# Reading a nanobody interface on a HEAT repeat protein

The target is a HEAT repeat domain-containing protein from Candidatus Marinimicrobia, or possibly one domain of it.

Target sequence: MKRRTVTKAILTLLAVGMITGAVYPYAAEKHETIWLIKTLRSENLGMRVSTAQILAQNGEQKALKPLIRMLKKDVNDFARFSAAVALAQLGNINALDALKFSGRYDRNENVRSMAEDAIFEIKRSEVILALN

Starting nanobody (VHH): QVQLQESGGGLVQAGGSLRLSCAASGRTSSIKFSGWFRQAPGKEREFVAAIFSSNGITYDADSVKGRFAISRDNAKNTVYLQMNSLKPEDTAVYYCAALGFVNSPPGRGFLWYWGQGTQVTVSS

Backbone model:
């Protein structure tokens, strides 16, 4: 393999398999935060779910309130599940009250379970920071 | 890490069928759910279908409900997307994705894994 060919293969593998690689594909998509936040209200379930995932992976704290609304108000249970995943990835303690409500009262068992996992992960991460 | 490899894409006439496969390797026990996303030219990536590892419950996007079916073979660590009654608007690159639990930096206990994509083209 030529050095140039190996370099391209390494960048592709990094995009798939490493933290730096995972960040590179997202950065290359160049999403604008305001546009992404608006897309959380799309009529299309696929767009709402994928947008929640993108905002969370990008660490966009401005998405906190929109994602909390999605968790509490979205009519689709997989969208509410996806909002709980996104909130866990953001790691913002201001999501805890909404997650506690959904973990207790959401009609869907997967949403309740994911909300409980999200609470655990946010609190676990806070404790680890305090100890270290 | 988890690696995902898609296969089964191709060219098919409208009304036809294809089955996509996604083989997972690496730390596959960490996967909470697996699924499919797609991206048509000039459009954003959108969710298609997902299956949960713990209970096998599936979810479909409204645009594919009744036509696509996601399934899993746990022995092979492989997820399938059966696509029936294909339409030209189903033309896209289809990506396999998985959400996994990881021991990661504080505030980030989940990681998305993606395959490289497989092209599906539906002709009139």
């Amino acid at each position: 393999m030529k050095r140039r060919t190996v370099t391209k293969a390494i960048l592709t593998l990094l995009a798939v398999g490493m933290i730096t690689g995972a960040v590179y594909p997202y950065a290359a998509e160049k999403h604008e935060t305001i546009w992404l936040i608006k897309t959380l209200r799309s009529e299309n379930l696929g767009m709402r779910v994928s947008t929640a995932q993108i905002l969370a992976q990008n660490g966009e704290q401005k998405a906190l309130k929109p994602l909390i609304r999605m968790l509490k108000k979205d009519v689709n249970d997989f969208a509410r599940f996806s909002a709980a995943v996104a909130l866990a990835q953001l790691g913002n303690i201001n999501a805890l009250d909404a997650l506690k409500f959904s973990g207790r009262y959401d009609r869907n068992e997967n949403v309740r379970s994911m909300a409980e996992d999200a609470i655990f992960e946010i609190k676990r991460s806070e404790v680890i920071l305090a100890l270290n | 890490q988890v690696q995902l490899q898609e296969s089964g894409g191709g060219l098919v006439q409208a009304g036809g069928s294809l089955r996509l496969s996604c083989a997972a390797s690496g730390r596959t026990s960490s996967i909470k759910f697996s699924g499919w996303f797609r991206q048509a030219p000039g459009k954003e990536r959108e969710f298609v279908a997902a299956i949960f590892s713990s209970n096998g419950i599936t979810y479909d996007a409204d645009s594919v409900k009744g036509r696509f079916a996601i399934s899993r073979d746990n022995a092979k660590n492989t997820v399938y997307l059966q696509m029936n009654s294909l339409k030209p608007e189903d033309t896209a690159v289809y990506y396999c994705a998985a959400l996994g639990f990881v021991n990661s930096p504080p505030g980030r206990g989940f990681l998305w894994y993606w395959g490289q994509g497989t092209q599906v083209t539906v002709s009139s």

The site is mostly helical, with a hydrophobic patch at target Phe78, Phe81 and Val85 and an acidic stretch at Asp117 and Glu121. The nanobody meets it with its framework and all three CDR loops. Numbering runs sequentially along each chain and follows no antibody scheme.

All structures and binding changes here are computed predictions, with no measurement to confirm them. Every mutation is made in the binder, on the best design so far, called the parent.

## Y59L + F110G

Problem: Tyr59 in CDR2 rests against target Asp77 and Phe78, and Phe110 in CDR3 against target Ala88, Met114 and Glu121. What happens without these two rings?

Solution: Predicted binding is greatly reduced, and no reliable binding arrangement emerges. Losing packing in two places probably matters, though we cannot apportion the blame.

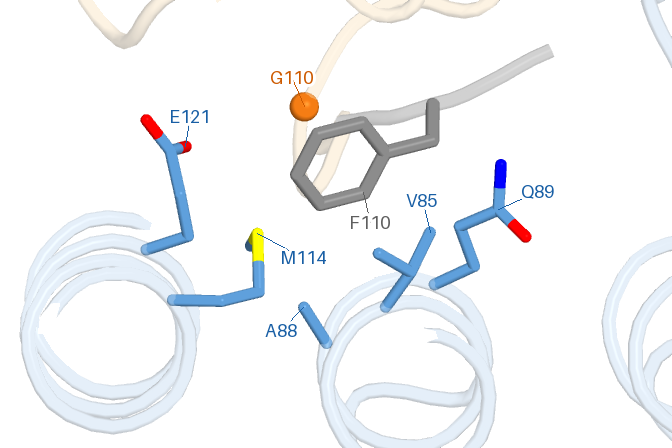
F110G near target Ala88, Met114 and Glu121, with the old side chain gray, the new residue orange and target residues blue. Throughout, dashed lines are the polar contacts of just the one model drawn; the text follows the consensus of the predictions, so the two can differ.

## Y59L + L99D

Problem: Tyr59, beside target Asp77 and Phe78, again becomes leucine, while Leu99, on target Val85, becomes aspartate. How does this pairing fare?

Solution: It comes out far behind in the prediction, with no dependable placement. A charge against valine is plausibly costly, but Y59L, common to both mutants, is also suspect.

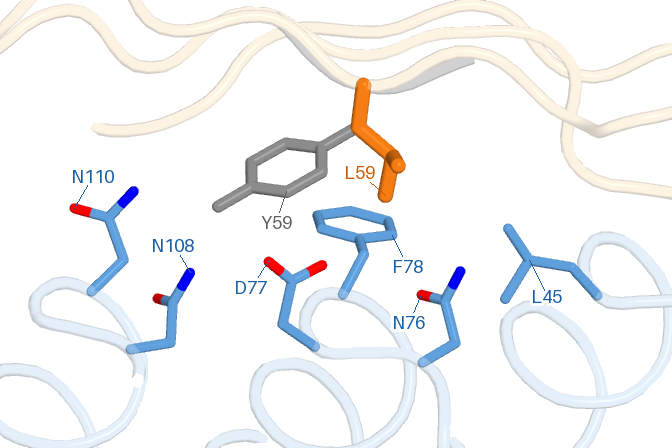
Y59L laid onto the parent's pose, near target Asp77 and Phe78.

## L99Q + G107L

Problem: Leu99 touches target Val85, whereas Gly107 has no lasting target contact. What do glutamine and leucine change?

Solution: Predicted binding is essentially unchanged, and the parent stays. Gln99 still meets target Val85, and binder Phe101 gains target Phe120. Position 99 apparently accepts an uncharged polar side chain.

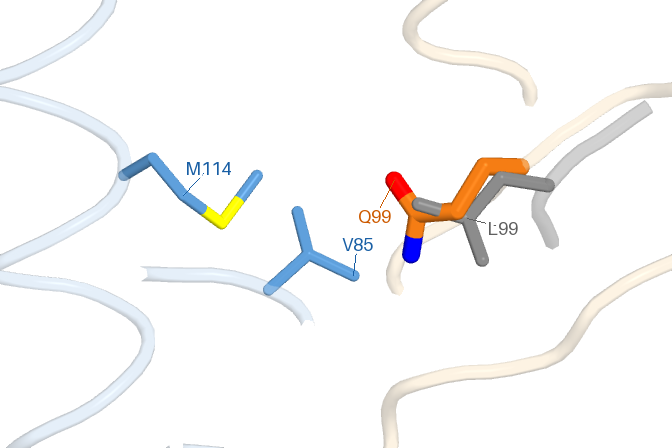
L99Q with target Val85 and Met114.

## F33L + W112N

Problem: Phe33 in CDR1 lies against target Phe78 and Phe81, and Trp112 in CDR3 against target Gln53. What follows when both shrink?

Solution: The pair is predicted to be tolerated, but is not carried forward. Leu33 keeps both partners, Asn112 only grazes target Gln53 and Gln89, and binder Arg45 gains target Ile54. An aliphatic side chain seems sufficient at 33.

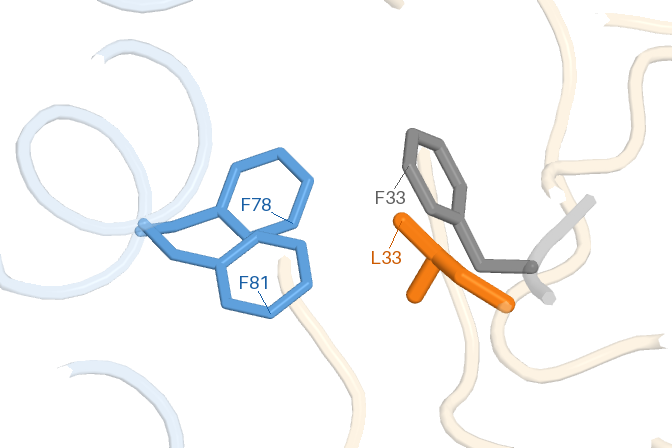
F33L with target Phe78 and Phe81.

## F33G + A50V

Problem: Phe33 touches target Phe78 and Phe81, and Ala50 in CDR2 shares the first of these. What if we shift bulk from 33 to 50?

Solution: This is expected to hurt. Val50 still reaches target Phe78, but Gly33 makes no sustained contact. Valine probably cannot replace the lost packing and may carry its own cost.

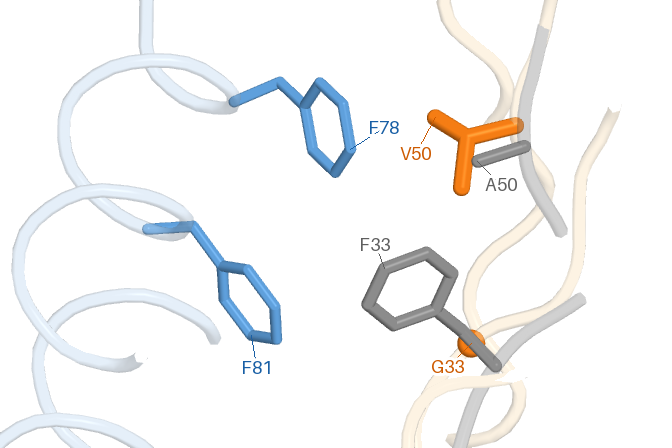
F33G + A50V with target Phe78 and Phe81.

## F101P + L111I

Problem: In CDR3, Phe101 just brushes target Asp117, and Leu111 has no regular target partner. What do proline and isoleucine do here?

Solution: Predicted binding is improved, and this mutant becomes the parent. Neither new residue keeps contact with the target, but binder Arg108 now lies against target Asp117. Proline restricts the backbone and isoleucine branches close to it, so either might reshape the loop favorably.

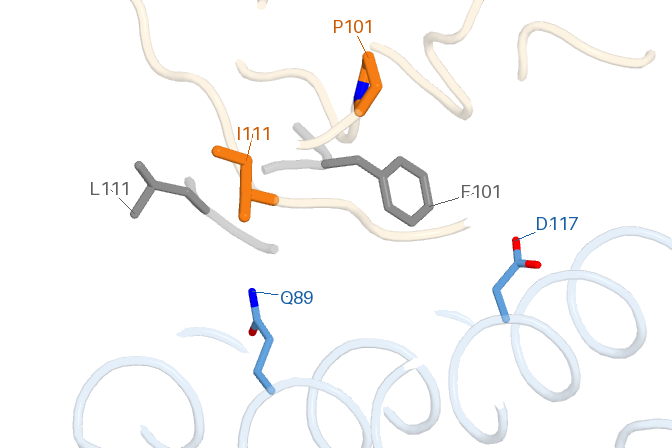
F101P + L111I with target Gln89 and Asp117.

## K32H + F52Q

Problem: Lys32 in CDR1 forms a salt bridge with target Asp117, and Phe52 in CDR2 contacts target Phe78, Phe81 and Asn110. How do histidine and glutamine compare?

Solution: They are predicted to impair binding severely, leaving the complex uncertain. Mostly neutral histidine is probably a poor substitute in a salt bridge, and glutamine lacks a broad hydrophobic face.

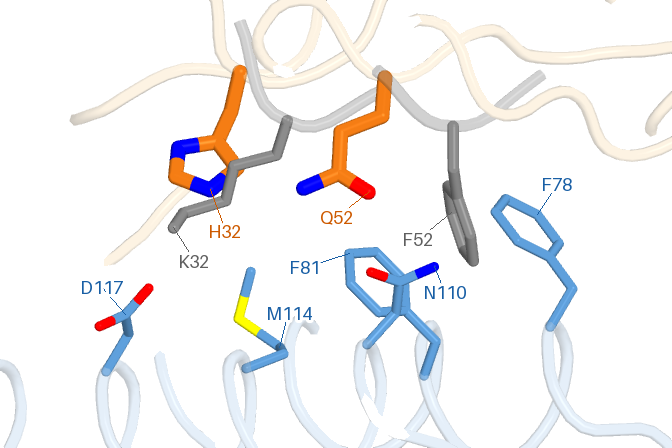
K32H + F52Q with target Phe78, Phe81, Asn110 and Asp117.

## A50M + Y59Q

Problem: Ala50 and Tyr59 both touch target Phe78, and the tyrosine also meets target Asp77. What comes of two flexible replacements?

Solution: The mutant falls far behind in the prediction. Both residues still touch target Phe78, and Gln59 hydrogen-bonds to target Asn76. Binder Phe47 gains target Leu45, while binder Glu46 loses target Met47. The framework may sit less well, so a new hydrogen bond is no guarantee of progress.

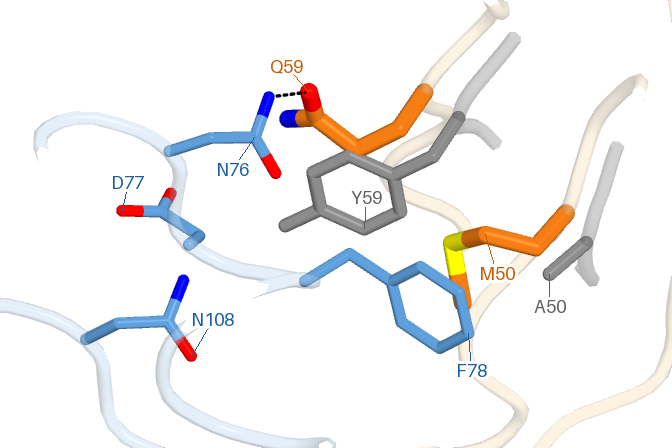
A50M + Y59Q with target Asn76, Asp77 and Phe78.

## F52S + F110M

Problem: Phe52 meets target Phe78, Phe81 and Asn110, and in this parent Phe110 covers target Val85, Ala88 and Met114. What do you expect from serine and methionine?

Solution: Predicted binding is sharply reduced. The binder shifts, Ser52 merely skims target Asn110, and Met110 hardly reaches target Val85. Other contacts form, but framework contacts to target Met47, Ser50 and Gln53 are lost, suggesting that one or both rings help seat the nanobody.

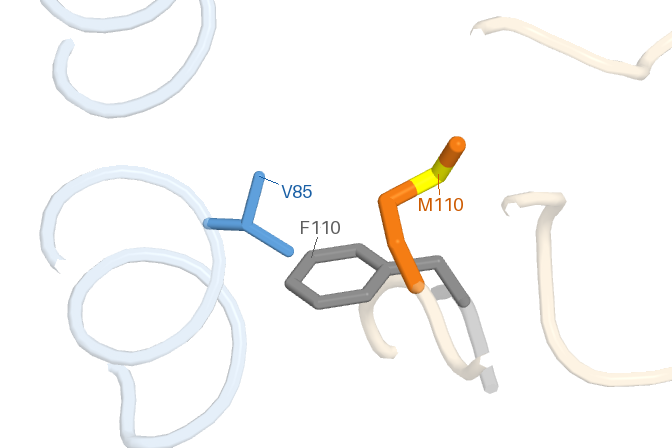
F110M near target Val85, with the parent laid onto the new pose.

## F33K + F52K

Problem: Phe33 and Phe52 share target Phe78 and Phe81, with Phe52 also reaching target Asn110. What if both become lysine?

Solution: The change is predicted to be highly damaging, and no trustworthy pose results. Burying two positive charges against an aromatic patch is the likely difficulty.

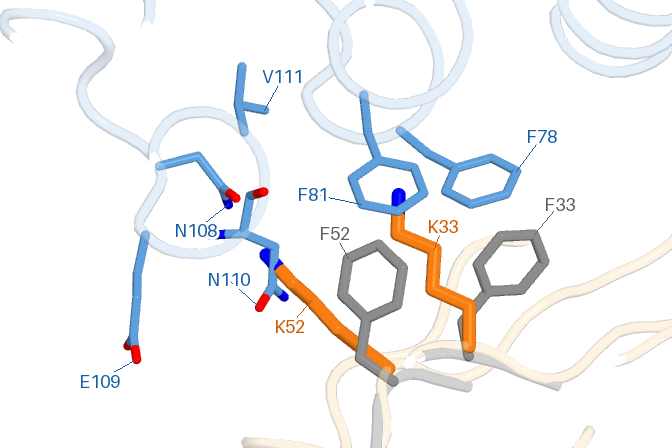
F33K + F52K laid onto the parent's pose, near target Phe78, Phe81 and Asn110.

## F52V + F110N

Problem: Phe52 sits on target Phe78, Phe81 and Asn110, and Phe110 on target Val85, Ala88 and Met114. How do a small hydrophobe and an amide serve?

Solution: They are expected to hurt considerably. In a displaced pose, Val52 retains only target Asn110, Asn110 of the binder has no stable partner, and binder Arg108 loses its packing with target Asp117. Hydrophobicity alone may be insufficient at 52, although either mutation could be responsible.

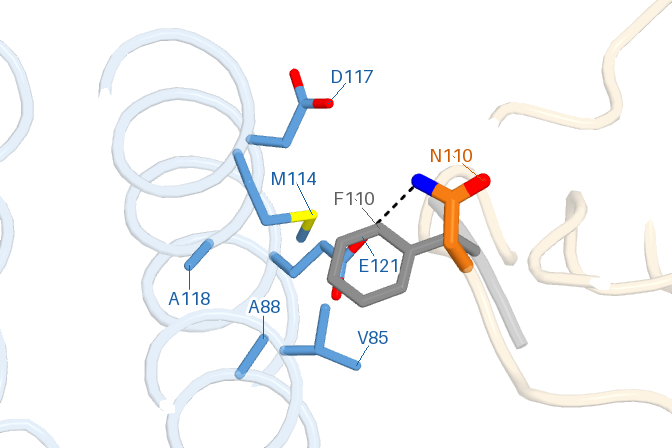
F110N with target Val85, Ala88 and Met114.

## L99D + F110L

Problem: Leu99 now touches target Phe81 and Val85, while Phe110 covers target Val85, Ala88 and Met114. What do aspartate and leucine bring?

Solution: Predicted binding is much reduced. The nanobody moves, placing Asp99 against target Phe81 and Met114, and Leu110 against target Met114, Asp117 and Glu121. Several framework contacts disappear. Both Asp99 mutants fare poorly, unlike the glutamine mutant, which points toward a penalty for charge in hydrophobic surroundings.

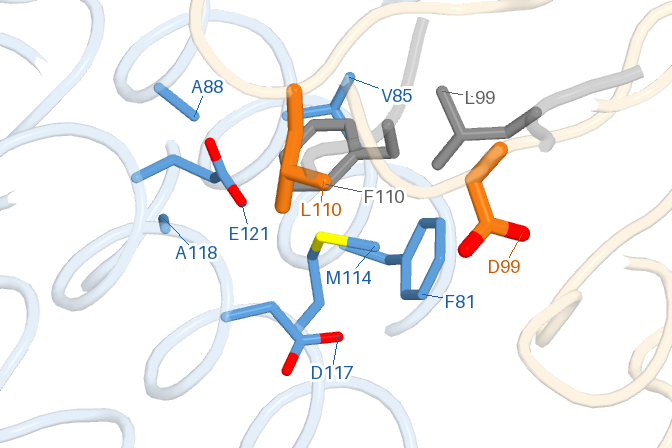
L99D + F110L with target Phe81, Val85, Met114 and Asp117.

## N55Q + Y59E

Problem: Asn55 in CDR2 lightly touches target Glu109 and Asn110, and Tyr59 leans on target Asp77 and Phe78. What about a longer amide and an acid?

Solution: The pair is predicted to impair binding greatly, and the binder cannot be placed with confidence. Glu59 plausibly sacrifices ring packing while repelling target Asp77.

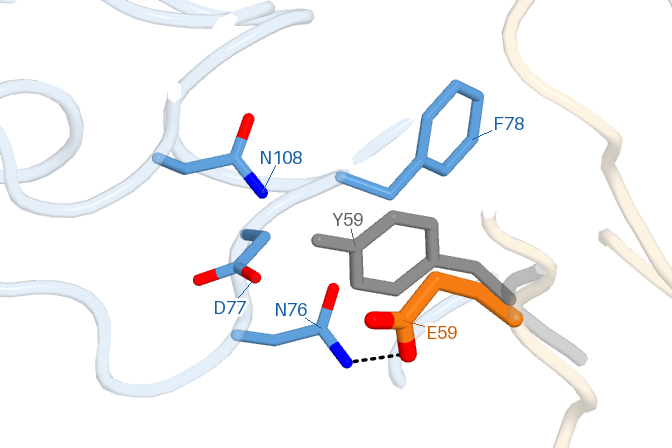
Y59E with target Asp77, Phe78 and Asn108.

## Y59M + G109L

Problem: Tyr59 contacts target Asp77 and Phe78, while Gly109 in CDR3 grazes target Glu121. How do two hydrophobic replacements perform?

Solution: They come out far behind in the prediction. Met59 keeps both partners, and Leu109 meets target Phe120 while its backbone hydrogen-bonds to target Glu121. However, binder Phe110 loses target Ala88 and Met114, and binder Arg45 loses its hydrogen bond to target Gln53. A disturbed CDR3 or the missing tyrosine could explain the result.

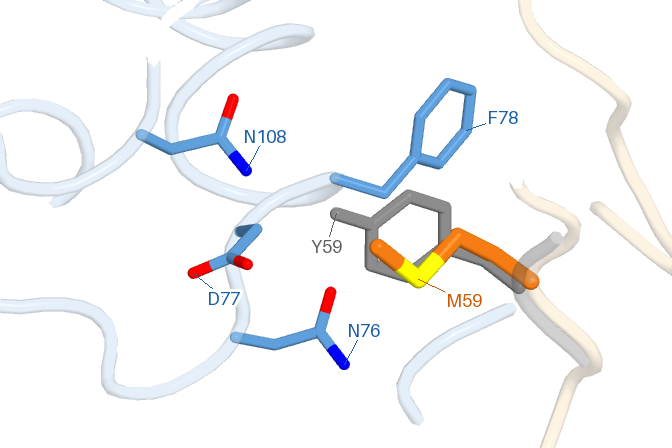
Y59M with target Asn76, Asp77 and Phe78.

## G109K + F110H

Problem: Gly109 scarcely reaches target Glu121, and Phe110 rests on target Val85, Ala88 and Met114. What happens with lysine and histidine?

Solution: The pair is predicted to be advantageous and gives us a new parent. Lys109 lies against target Glu121 and His110 against target Asp117. Binder Lys32 gains a hydrogen bond to target Ser113, and binder Pro106 reaches target Arg124. A positive charge and a polar ring probably suit this acidic stretch, though neither is tested alone.

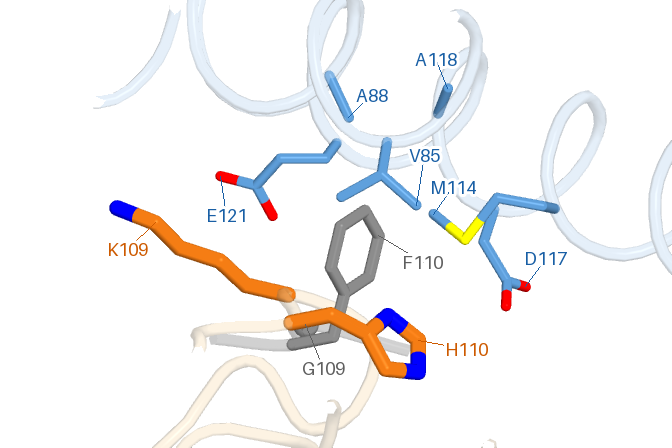
G109K + F110H with target Met114, Asp117 and Glu121.

## A50L + R108V

Problem: Ala50 touches target Phe78. Arg108 in CDR3 lies against target Asp117 and Phe120, forming a salt bridge with the aspartate. What do leucine and valine do?

Solution: Predicted binding is heavily reduced, and the pose changes. Leu50 retains target Phe78, but Val108 only brushes target Glu121, and binder Glu46 leaves target Gly46 and Met47. The lost salt bridge and crowding at 50 are both plausible causes.

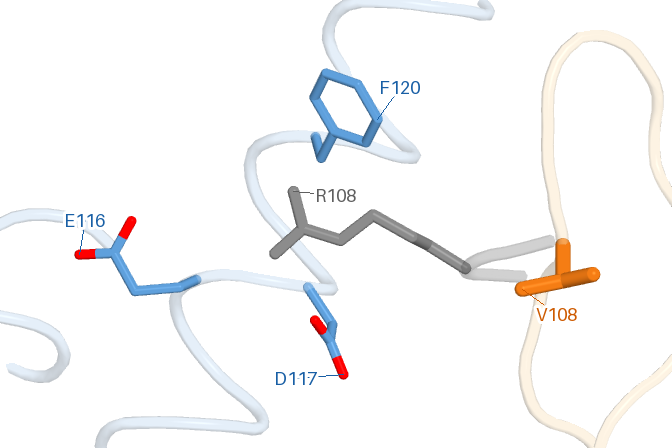
R108V with target Glu116, Asp117 and Phe120.

## A50L + F52L

Problem: Ala50 meets target Phe78, and Phe52 meets target Phe78, Phe81 and Asn110. What if one grows and the other shrinks, both staying hydrophobic?

Solution: This is expected to hurt badly, with no convincing complex. The patch seems to demand a particular shape, perhaps a small residue beside a flat ring.

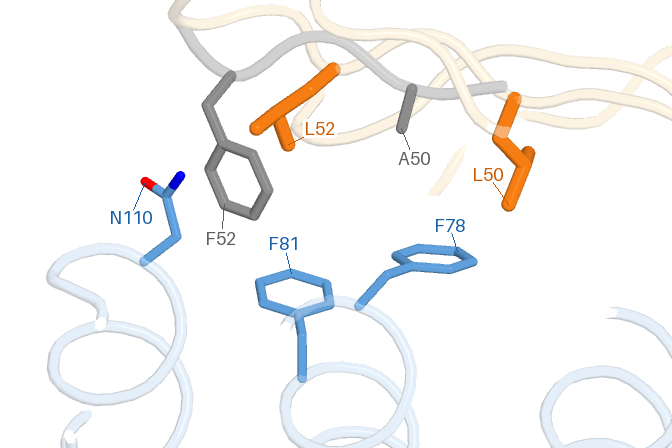
A50L + F52L with target Phe78, Phe81 and Asn110.

## S54R + P101L

Problem: Ser54 in CDR2 hydrogen-bonds to target Asn110, and Pro101 has no persistent target contact. Where do arginine and leucine take us?

Solution: Predicted binding is greatly improved, and both mutations are kept. Arg54 has no regular partner, and Leu101 only skims target Asp117, so their own contacts do not explain it. Elsewhere, binder Ser104 gains hydrogen bonds to target Arg124 and binder Pro106 reaches target Val127, while binder Lys32, Phe47 and Arg108 each give up a contact. CDR3 may settle more favorably along the helix.

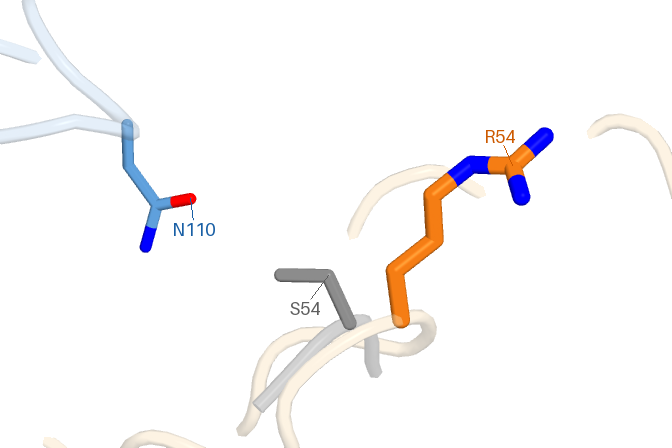
S54R with target Asn110.

## S54R + F101L + G109K + F110H + L111I

This last mutant is the overall best. It comes out far ahead of the start in the prediction, with a confidently modelled interface.

Final sequence: QVQLQESGGGLVQAGGSLRLSCAASGRTSSIKFSGWFRQAPGKEREFVAAIFSRNGITYDADSVKGRFAISRDNAKNTVYLQMNSLKPEDTAVYYCAALGLVNSPPGRKHIWYWGQGTQVTVSS

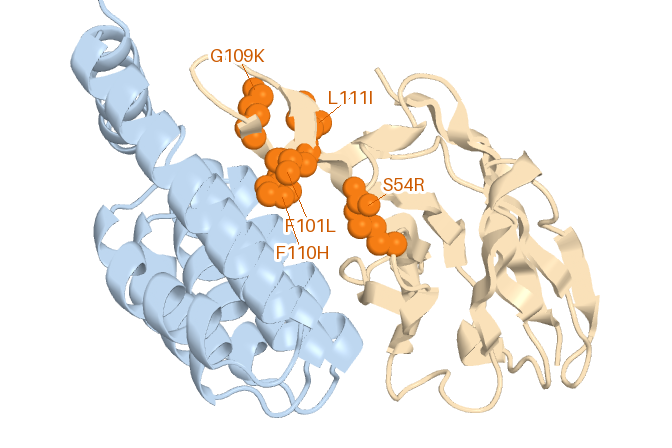
The whole final complex, with the target pale blue, the binder pale orange and side chains that differ from the start as orange spheres.

## What does this target want?

Around target Phe78 and Phe81, the predictions favor binder Phe52 and Tyr59, a small Ala50, and phenylalanine or leucine at 33. Against target Val85, they favor an uncharged residue at 99, either leucine or glutamine. Because mutations always come in pairs here, these preferences remain inferences.

Along the acidic helix, they favor basic and hydrogen-bonding side chains. Binder Lys32 and Arg108 form salt bridges with target Asp117, while binder Lys109 and His110 engage target Glu121. Binder Ser104 and Pro106 extend the interface to target Arg124, Val127 and Ile128. Binder positions with little direct contact, such as 54, 101 and 111, appear worth varying.

The framework also carries the modelled interface, with binder Phe37, Arg45, Glu46 and Phe47 holding the target between Asn44 and Gln53. The predictions favor preserving that seating, and they argue against putting charge on the hydrophobic patch, enlarging 50, cutting 33 down to glycine, or removing the rings at binder positions 52, 59 and 110.